Tuning a minibinder against a SUKH-3 protein

A tyrosine on a beta strand, offering both an aromatic face and a hydroxyl, marks the site on our target, a SUKH-3 domain-containing protein from Hymenobacter.

Target sequence: MPAFPDDVHHSLAEAGWFEGRTVSTAGYQQDTLRRQLTWLPTAAAFLREFGGLHCYFTRQDQSTTRMQFEIQQAAALLDLHRLRTEYEPRVPGRKLSLVGQAYTDPLCLLVDTKGTFYGACEEGIYHIADTVPLALEAIVMDLPFREL

Starting minibinder, 90 residues: MKEKYEKEFLKLKKKKGMNNMYPGDPRKSMIRLLINTDDEEKRELIIKDFEENLREYGVKKGSKIYVLLQEFKDTKDIEKLKEILKILES

The predicted pose of the binder on its target:
């Protein structure tokens, strides 16, 4: 199976992604733990390939937007109390790690212990996809998410 | 808040410098994107994200990077972006 559709591949490659990309996650881990956020192996695996990327693309309404995986920037928007009391109780395993953000409103991107991607904004949490390729596709192509 | 992790974070930040603390530093990628796009909506969004990243990396507003960025905004002179990139790569 191809890793990504052409539009998704283009956005990632433009941002600096390439197949087999590997970056250190030590800084991401220390920043996460400093903020008292959970650091899951699934987040480490994702950020090892995609960490630090800022990807720009067009939504279905023709507006330009982004997804990004520099978690210190995304962490400023994540309310720890809401994470613990609103988001985590609604997902299997009840543990979530921050991996980035998407769009301009913005949506925090979270992964659980099995690598499933969720998006969270204020009181809402949404299932995006169960794998990295499907999650990035759903985000870039502006596909519907399932509200939990 | 765990003070132990705060100390480790500050130590890592000092040891590696801001540009090297997070491999895949997005500031270089953002400037390269700005150089290579003429889409104004995309440019505006990238500039907004870049300025937020400068703030997060502790770059002071009077710095050469901010001066060059403002000159680019005013003149659209790509050479100003190339100068920023040289600073980020040094």

Every structure and outcome here is a computational prediction, with no experiment behind it. Each step makes one mutation in the reference, the best binder so far, and only a helpful mutation is carried forward.

At the start, the binder's L33, L45, I46 and D49 surround that tyrosine, the target's Y56. Nearby, binder K42 forms a salt bridge with target E14, and binder D49 with target R66.

Problem: What does E to Y at position 56, in the binder's third helix, do?

Solution: It is predicted to be harmful. The glutamate only grazes target Q72, yet with tyrosine the binder cannot be placed reliably, so the contacts leave the cause open.

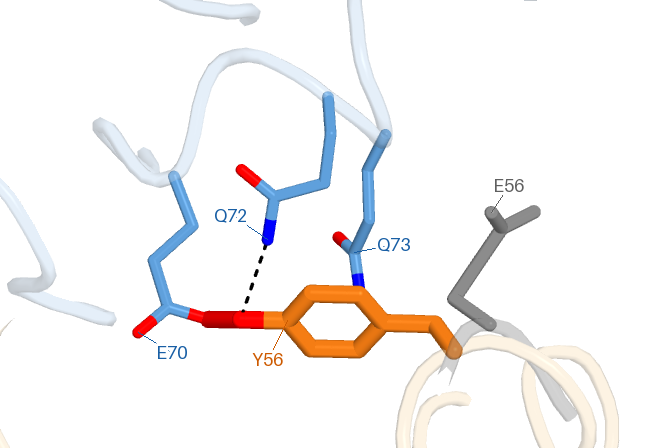
E to Y at position 56, with the old side chain gray, the new one orange, and target E70, Q72 and Q73 blue. The close-ups each come from a single predicted structure, whose polar contacts are dashed; the description keeps to bonds found in a majority of the models.

Problem: How does P to G at position 26, in the second helix, fare?

Solution: This step is predicted to be helpful and sets a new reference. Proline rests against target H54 and E70, whereas glycine only brushes them and G52. The binder shifts, its D49 and E56 reaching target Q73 and its Y57 settling against target E70, though its Y22 leaves target Y28. Removing the ring may let the third helix seat better.

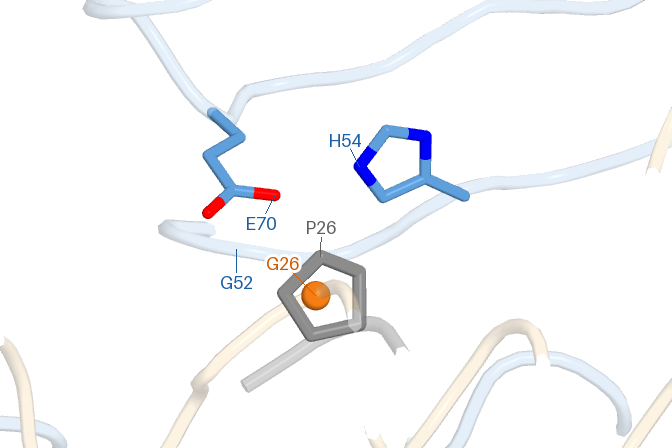
P to G at position 26, beside target G52, H54 and E70.

Problem: What follows from E to M at position 52, in the third helix?

Solution: The mutation is predicted to be very harmful. Glutamate lies against target Q73, while the methionine variant has no dependable pose. A nonpolar side chain may be a poor neighbor for that amide.

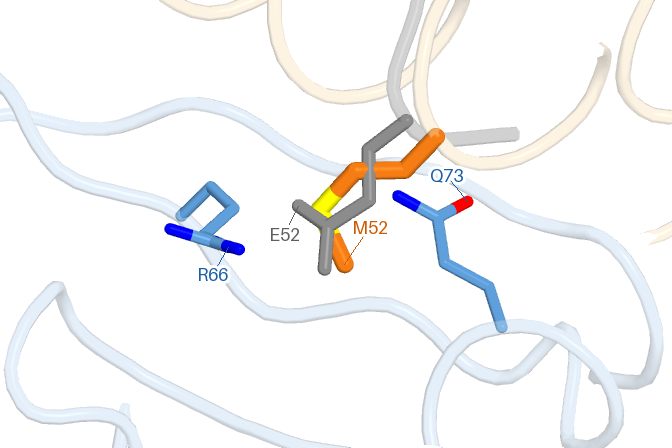
E to M at position 52, laid onto the earlier pose, with target R66 and Q73.

Problem: What about Y to F at position 22, in the loop before the second helix?

Solution: Dropping the hydroxyl is predicted to be helpful, and F22 is kept. Tyrosine skims target S24, and phenylalanine has no consistent partner. The benefit may be indirect: in the shifted pose, binder D49 gains hydrogen bonds to target H54 and Q73, and binder E52 also bonds to Q73.

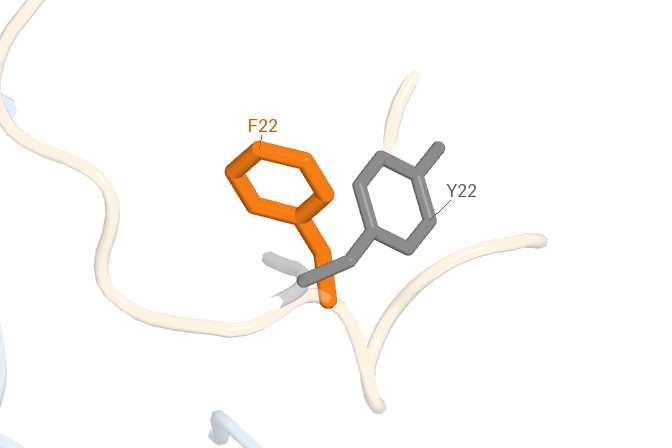
Y to F at position 22, with no target residue near enough to draw.

Problem: Does M to W at position 30, in the second helix, matter?

Solution: Yes, it is predicted to be harmful. Tryptophan keeps methionine's contact with target H54 and adds packing and a hydrogen bond to target Y56. But the binder adopts a different pose, suggesting that the bulky ring fits only at the expense of the wider interface.

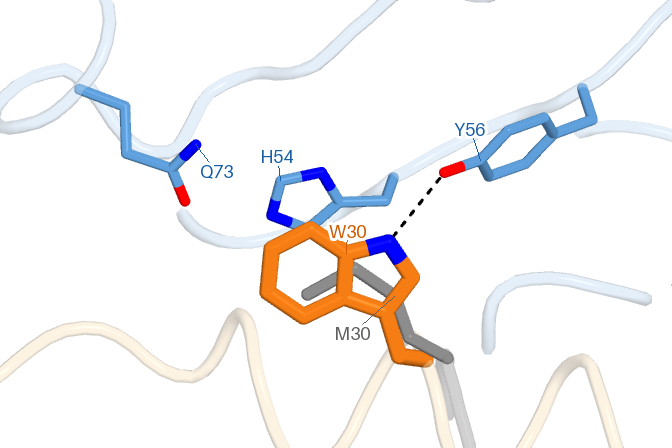
M to W at position 30, with target H54, Y56 and Q73.

Problem: What happens with L to V at position 33, in the same helix?

Solution: Valine is predicted to be helpful and joins the reference. It retains leucine's contacts with target E14 and Y56 and adds A15. As the pose adjusts, binder S29 meets target L53 and the H54 backbone, although binder D49 gives up some hydrogen bonds. The shorter side chain probably lets this helix draw closer.

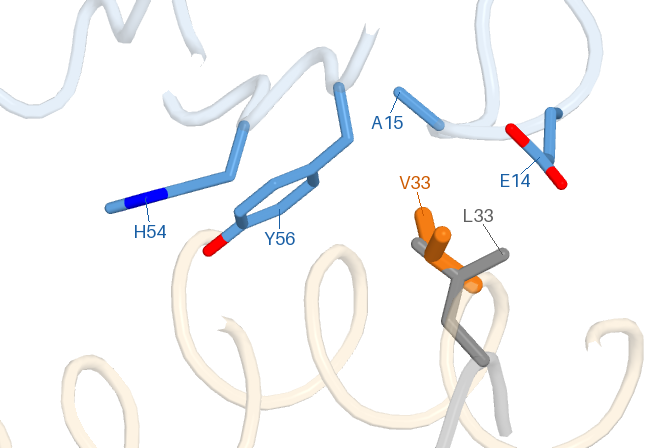
L to V at position 33, among target E14, A15, H54 and Y56.

Problem: How about D to N at position 25, early in the second helix?

Solution: A harmful effect is predicted. Aspartate lightly touches target V23 and G52, asparagine only G52. Farther off, binder D49, N53 and Y57 lose their packing against target R66, Q73 and E70, respectively. Aspartate often stabilizes the start of a helix, which may be its role here.

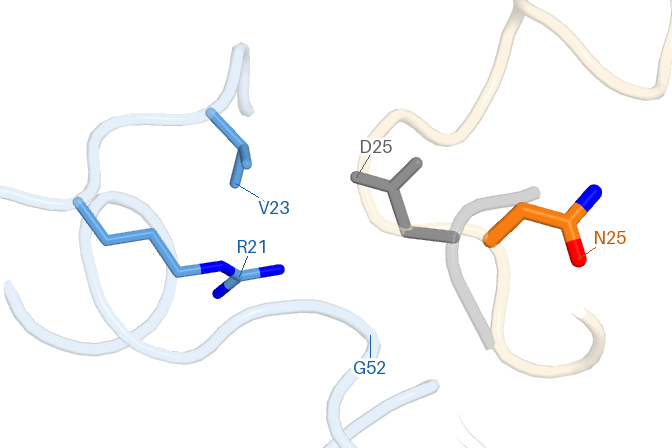
D to N at position 25, near target R21, V23 and G52.

Problem: What comes of L to E at position 45, in the third helix?

Solution: This is predicted to be harmful. Leucine covers target Y56, T64 and T65, while glutamate scarcely reaches Y56. A carboxylate prefers water and is probably a poor cover for the aromatic ring and neighboring threonines.

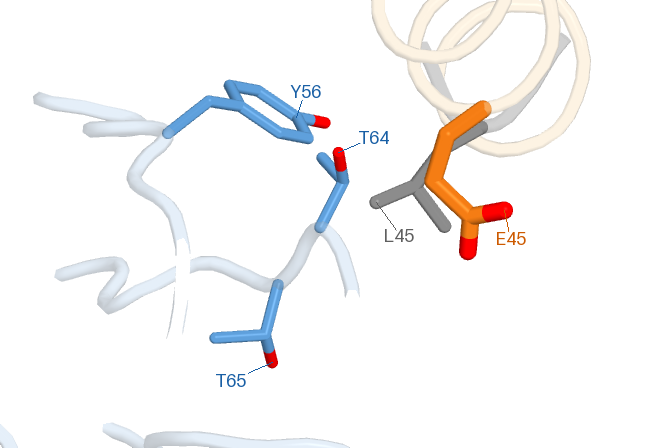
L to E at position 45, facing target Y56, T64 and T65.

Problem: What would you expect of E to Q at position 52?

Solution: It is predicted to be harmless, leaving the design about level and the reference unchanged. Both side chains just brush target Q73. Set beside the methionine result on an earlier reference, this suggests that polarity matters here more than charge.

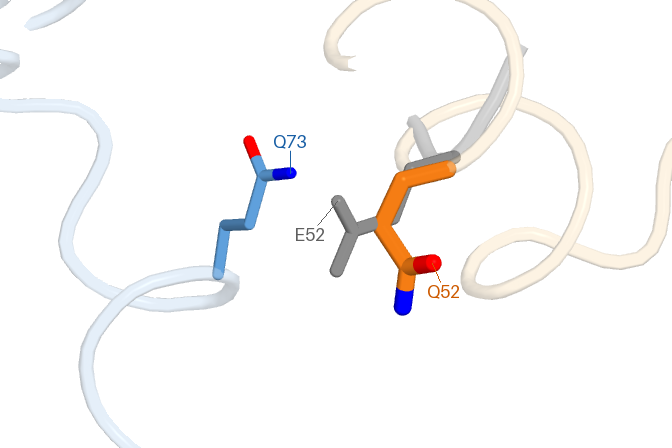
E to Q at position 52, next to target Q73.

Problem: Does Y to R at position 5, in the first helix, make a difference?

Solution: The predicted effect is neutral, so tyrosine stays. Its contact with target L33 disappears and arginine finds no lasting replacement, which suggests that this contact is dispensable.

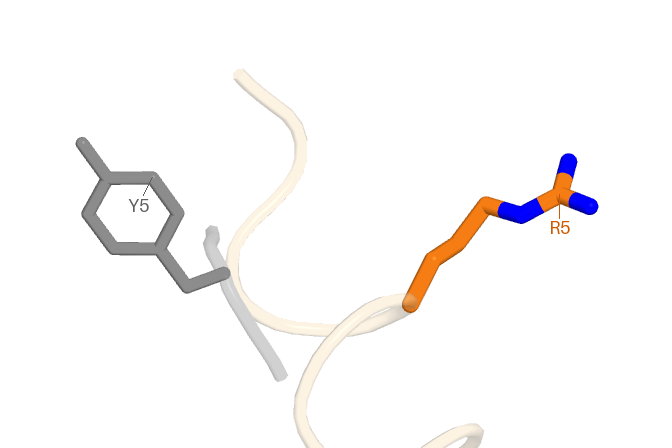
Y to R at position 5, with the old binder laid onto the new pose and no target residue in range.

Problem: Where does R to Y at position 32, in the second helix, lead?

Solution: The step is predicted to be severely harmful. Either residue makes only glancing contact with target E14 and A15, but the pose shifts and binder D49 stops packing against target R66. Losing a positive charge near the target's acidic E14 may contribute, though the contacts do not explain so large a drop.

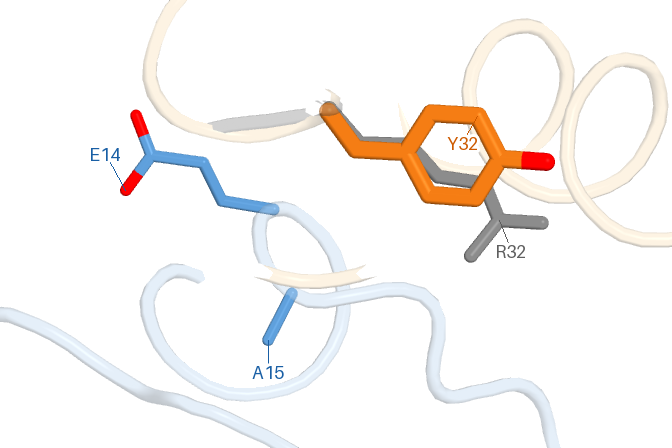
R to Y at position 32, alongside target E14 and A15.

Problem: How does I to V at position 46, in the third helix, turn out?

Solution: It is predicted to be helpful, and the variant becomes the reference. Valine sits against target Y56 as isoleucine does. Binder N36 gains a hydrogen bond to the target's E14 backbone, binder K42 presses against E14, and binder E56 replaces N53 against target Q73. Trimming one carbon may give the neighbors room to settle.

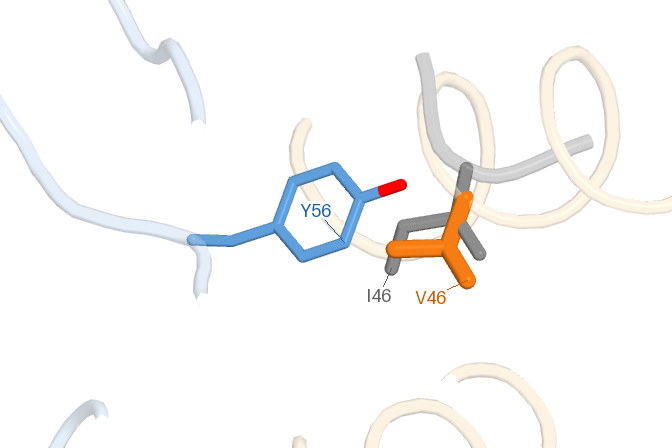
I to V at position 46, against target Y56.

Problem: On this reference, what does D to N at position 25 do?

Solution: Again it is predicted to be harmful. Aspartate grazes target Y28 and G52, and asparagine hydrogen-bonds to Y28. The shifted pose brings other new bonds too, but binder N53 and Y57 lose theirs to target E70. Both attempts disturb the third helix's contacts, hinting that the charge helps hold the arrangement.

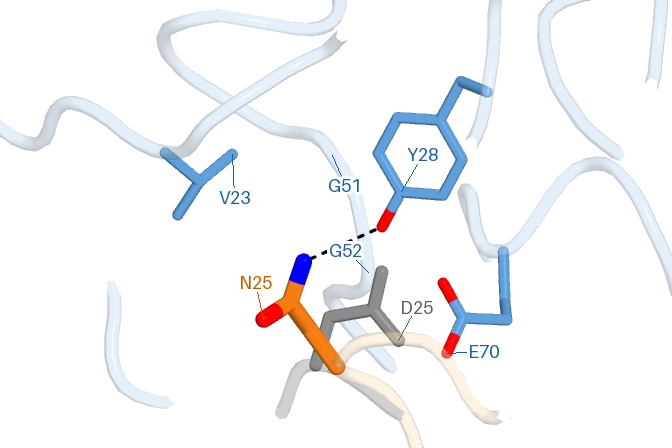
D to N at position 25, with target V23, Y28, G51, G52 and E70.

Problem: And V to T at position 46?

Solution: Threonine is predicted to be harmless but brings no gain, so valine remains. Both lean on target Y56, probably because they share a small branched shape. Binder E41 gains a hydrogen bond to target T64, while some packing against target E14 and Q73 is lost.

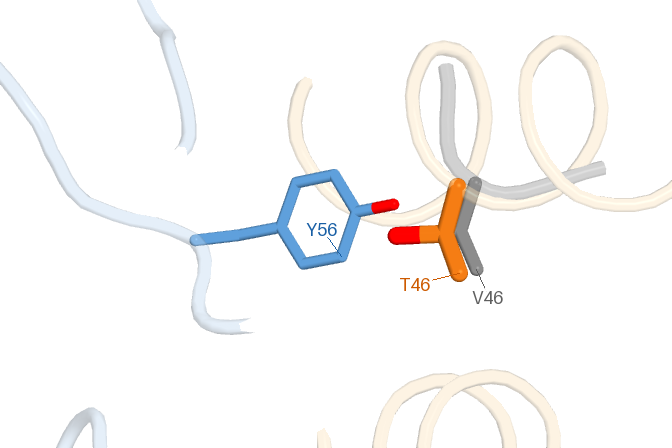
V to T at position 46, beside target Y56.

Problem: What is the effect of K to R at position 42, in the third helix?

Solution: The swap is predicted to be harmful. Arginine preserves lysine's salt bridge to target E14 and its packing against E14 and Y56. The binder shifts and even adds contacts elsewhere, so the contacts give no clear reason.

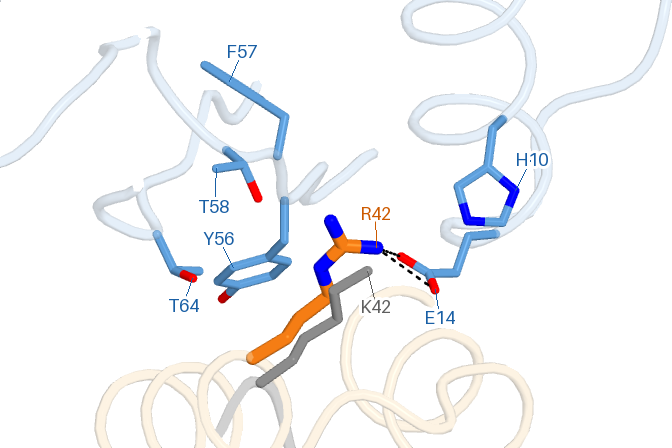
K to R at position 42, with target residues including E14, Y56 and T64.

Problem: How does the loop take F to W at position 22?

Solution: The mutation is predicted to be harmless, with no real advantage, and is not adopted. In this reference phenylalanine lies against target G27 and Q72, and tryptophan, in a shifted pose, meets Y28, E70 and Q72. The loop seems able to accommodate either ring.

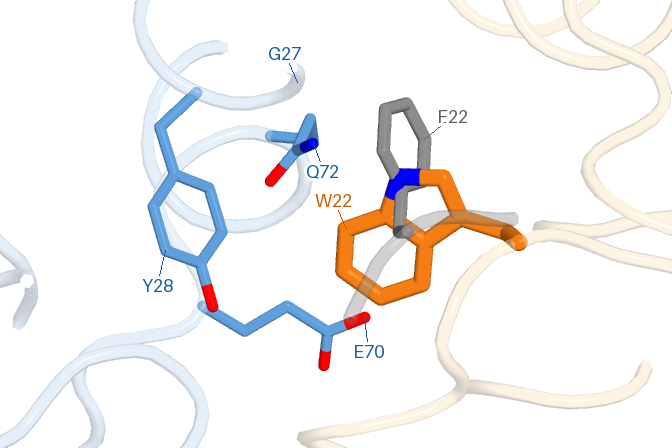
F to W at position 22, near target G27, Y28, E70 and Q72.

The best design is predicted to be far better than the start. It combines P to G at position 26, Y to F at position 22, L to V at position 33 and I to V at position 46.

Final sequence: MKEKYEKEFLKLKKKKGMNNMFPGDGRKSMIRVLINTDDEEKRELVIKDFEENLREYGVKKGSKIYVLLQEFKDTKDIEKLKEILKILES

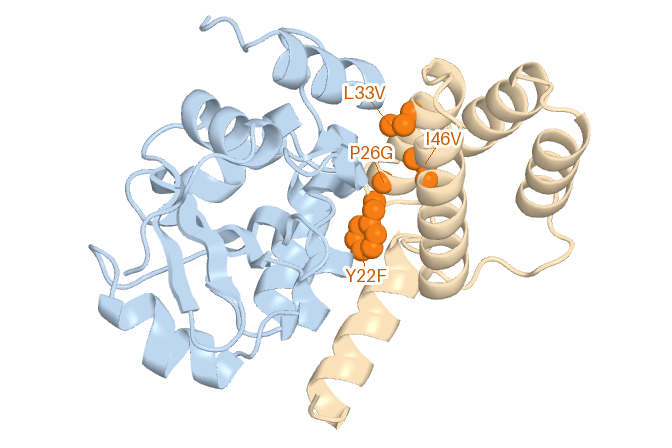
The final complex, with the target pale blue, the binder pale orange and the mutated side chains as orange spheres.

What, then, does this target want? The predictions favor compact nonpolar packing around its Y56, from the binder's V33, L45 and V46, with threonine tolerated at 46. Polar contacts frame that patch: binder K42 and N36 hold target E14, binder D49 engages target Y56 and R66, and binder S29 bonds to the target's backbone. Binder N53 and Y57 reach target E70, and binder E56 reaches target Q73.

On the binder, the predictions also favor glycine at 26, phenylalanine or tryptophan at 22, and glutamate or glutamine at 52. They argue against tryptophan at 30, glutamate at 45, methionine at 52 and tyrosine at 32 or 56, and they prefer D25 and K42 even to their close relatives, asparagine and arginine.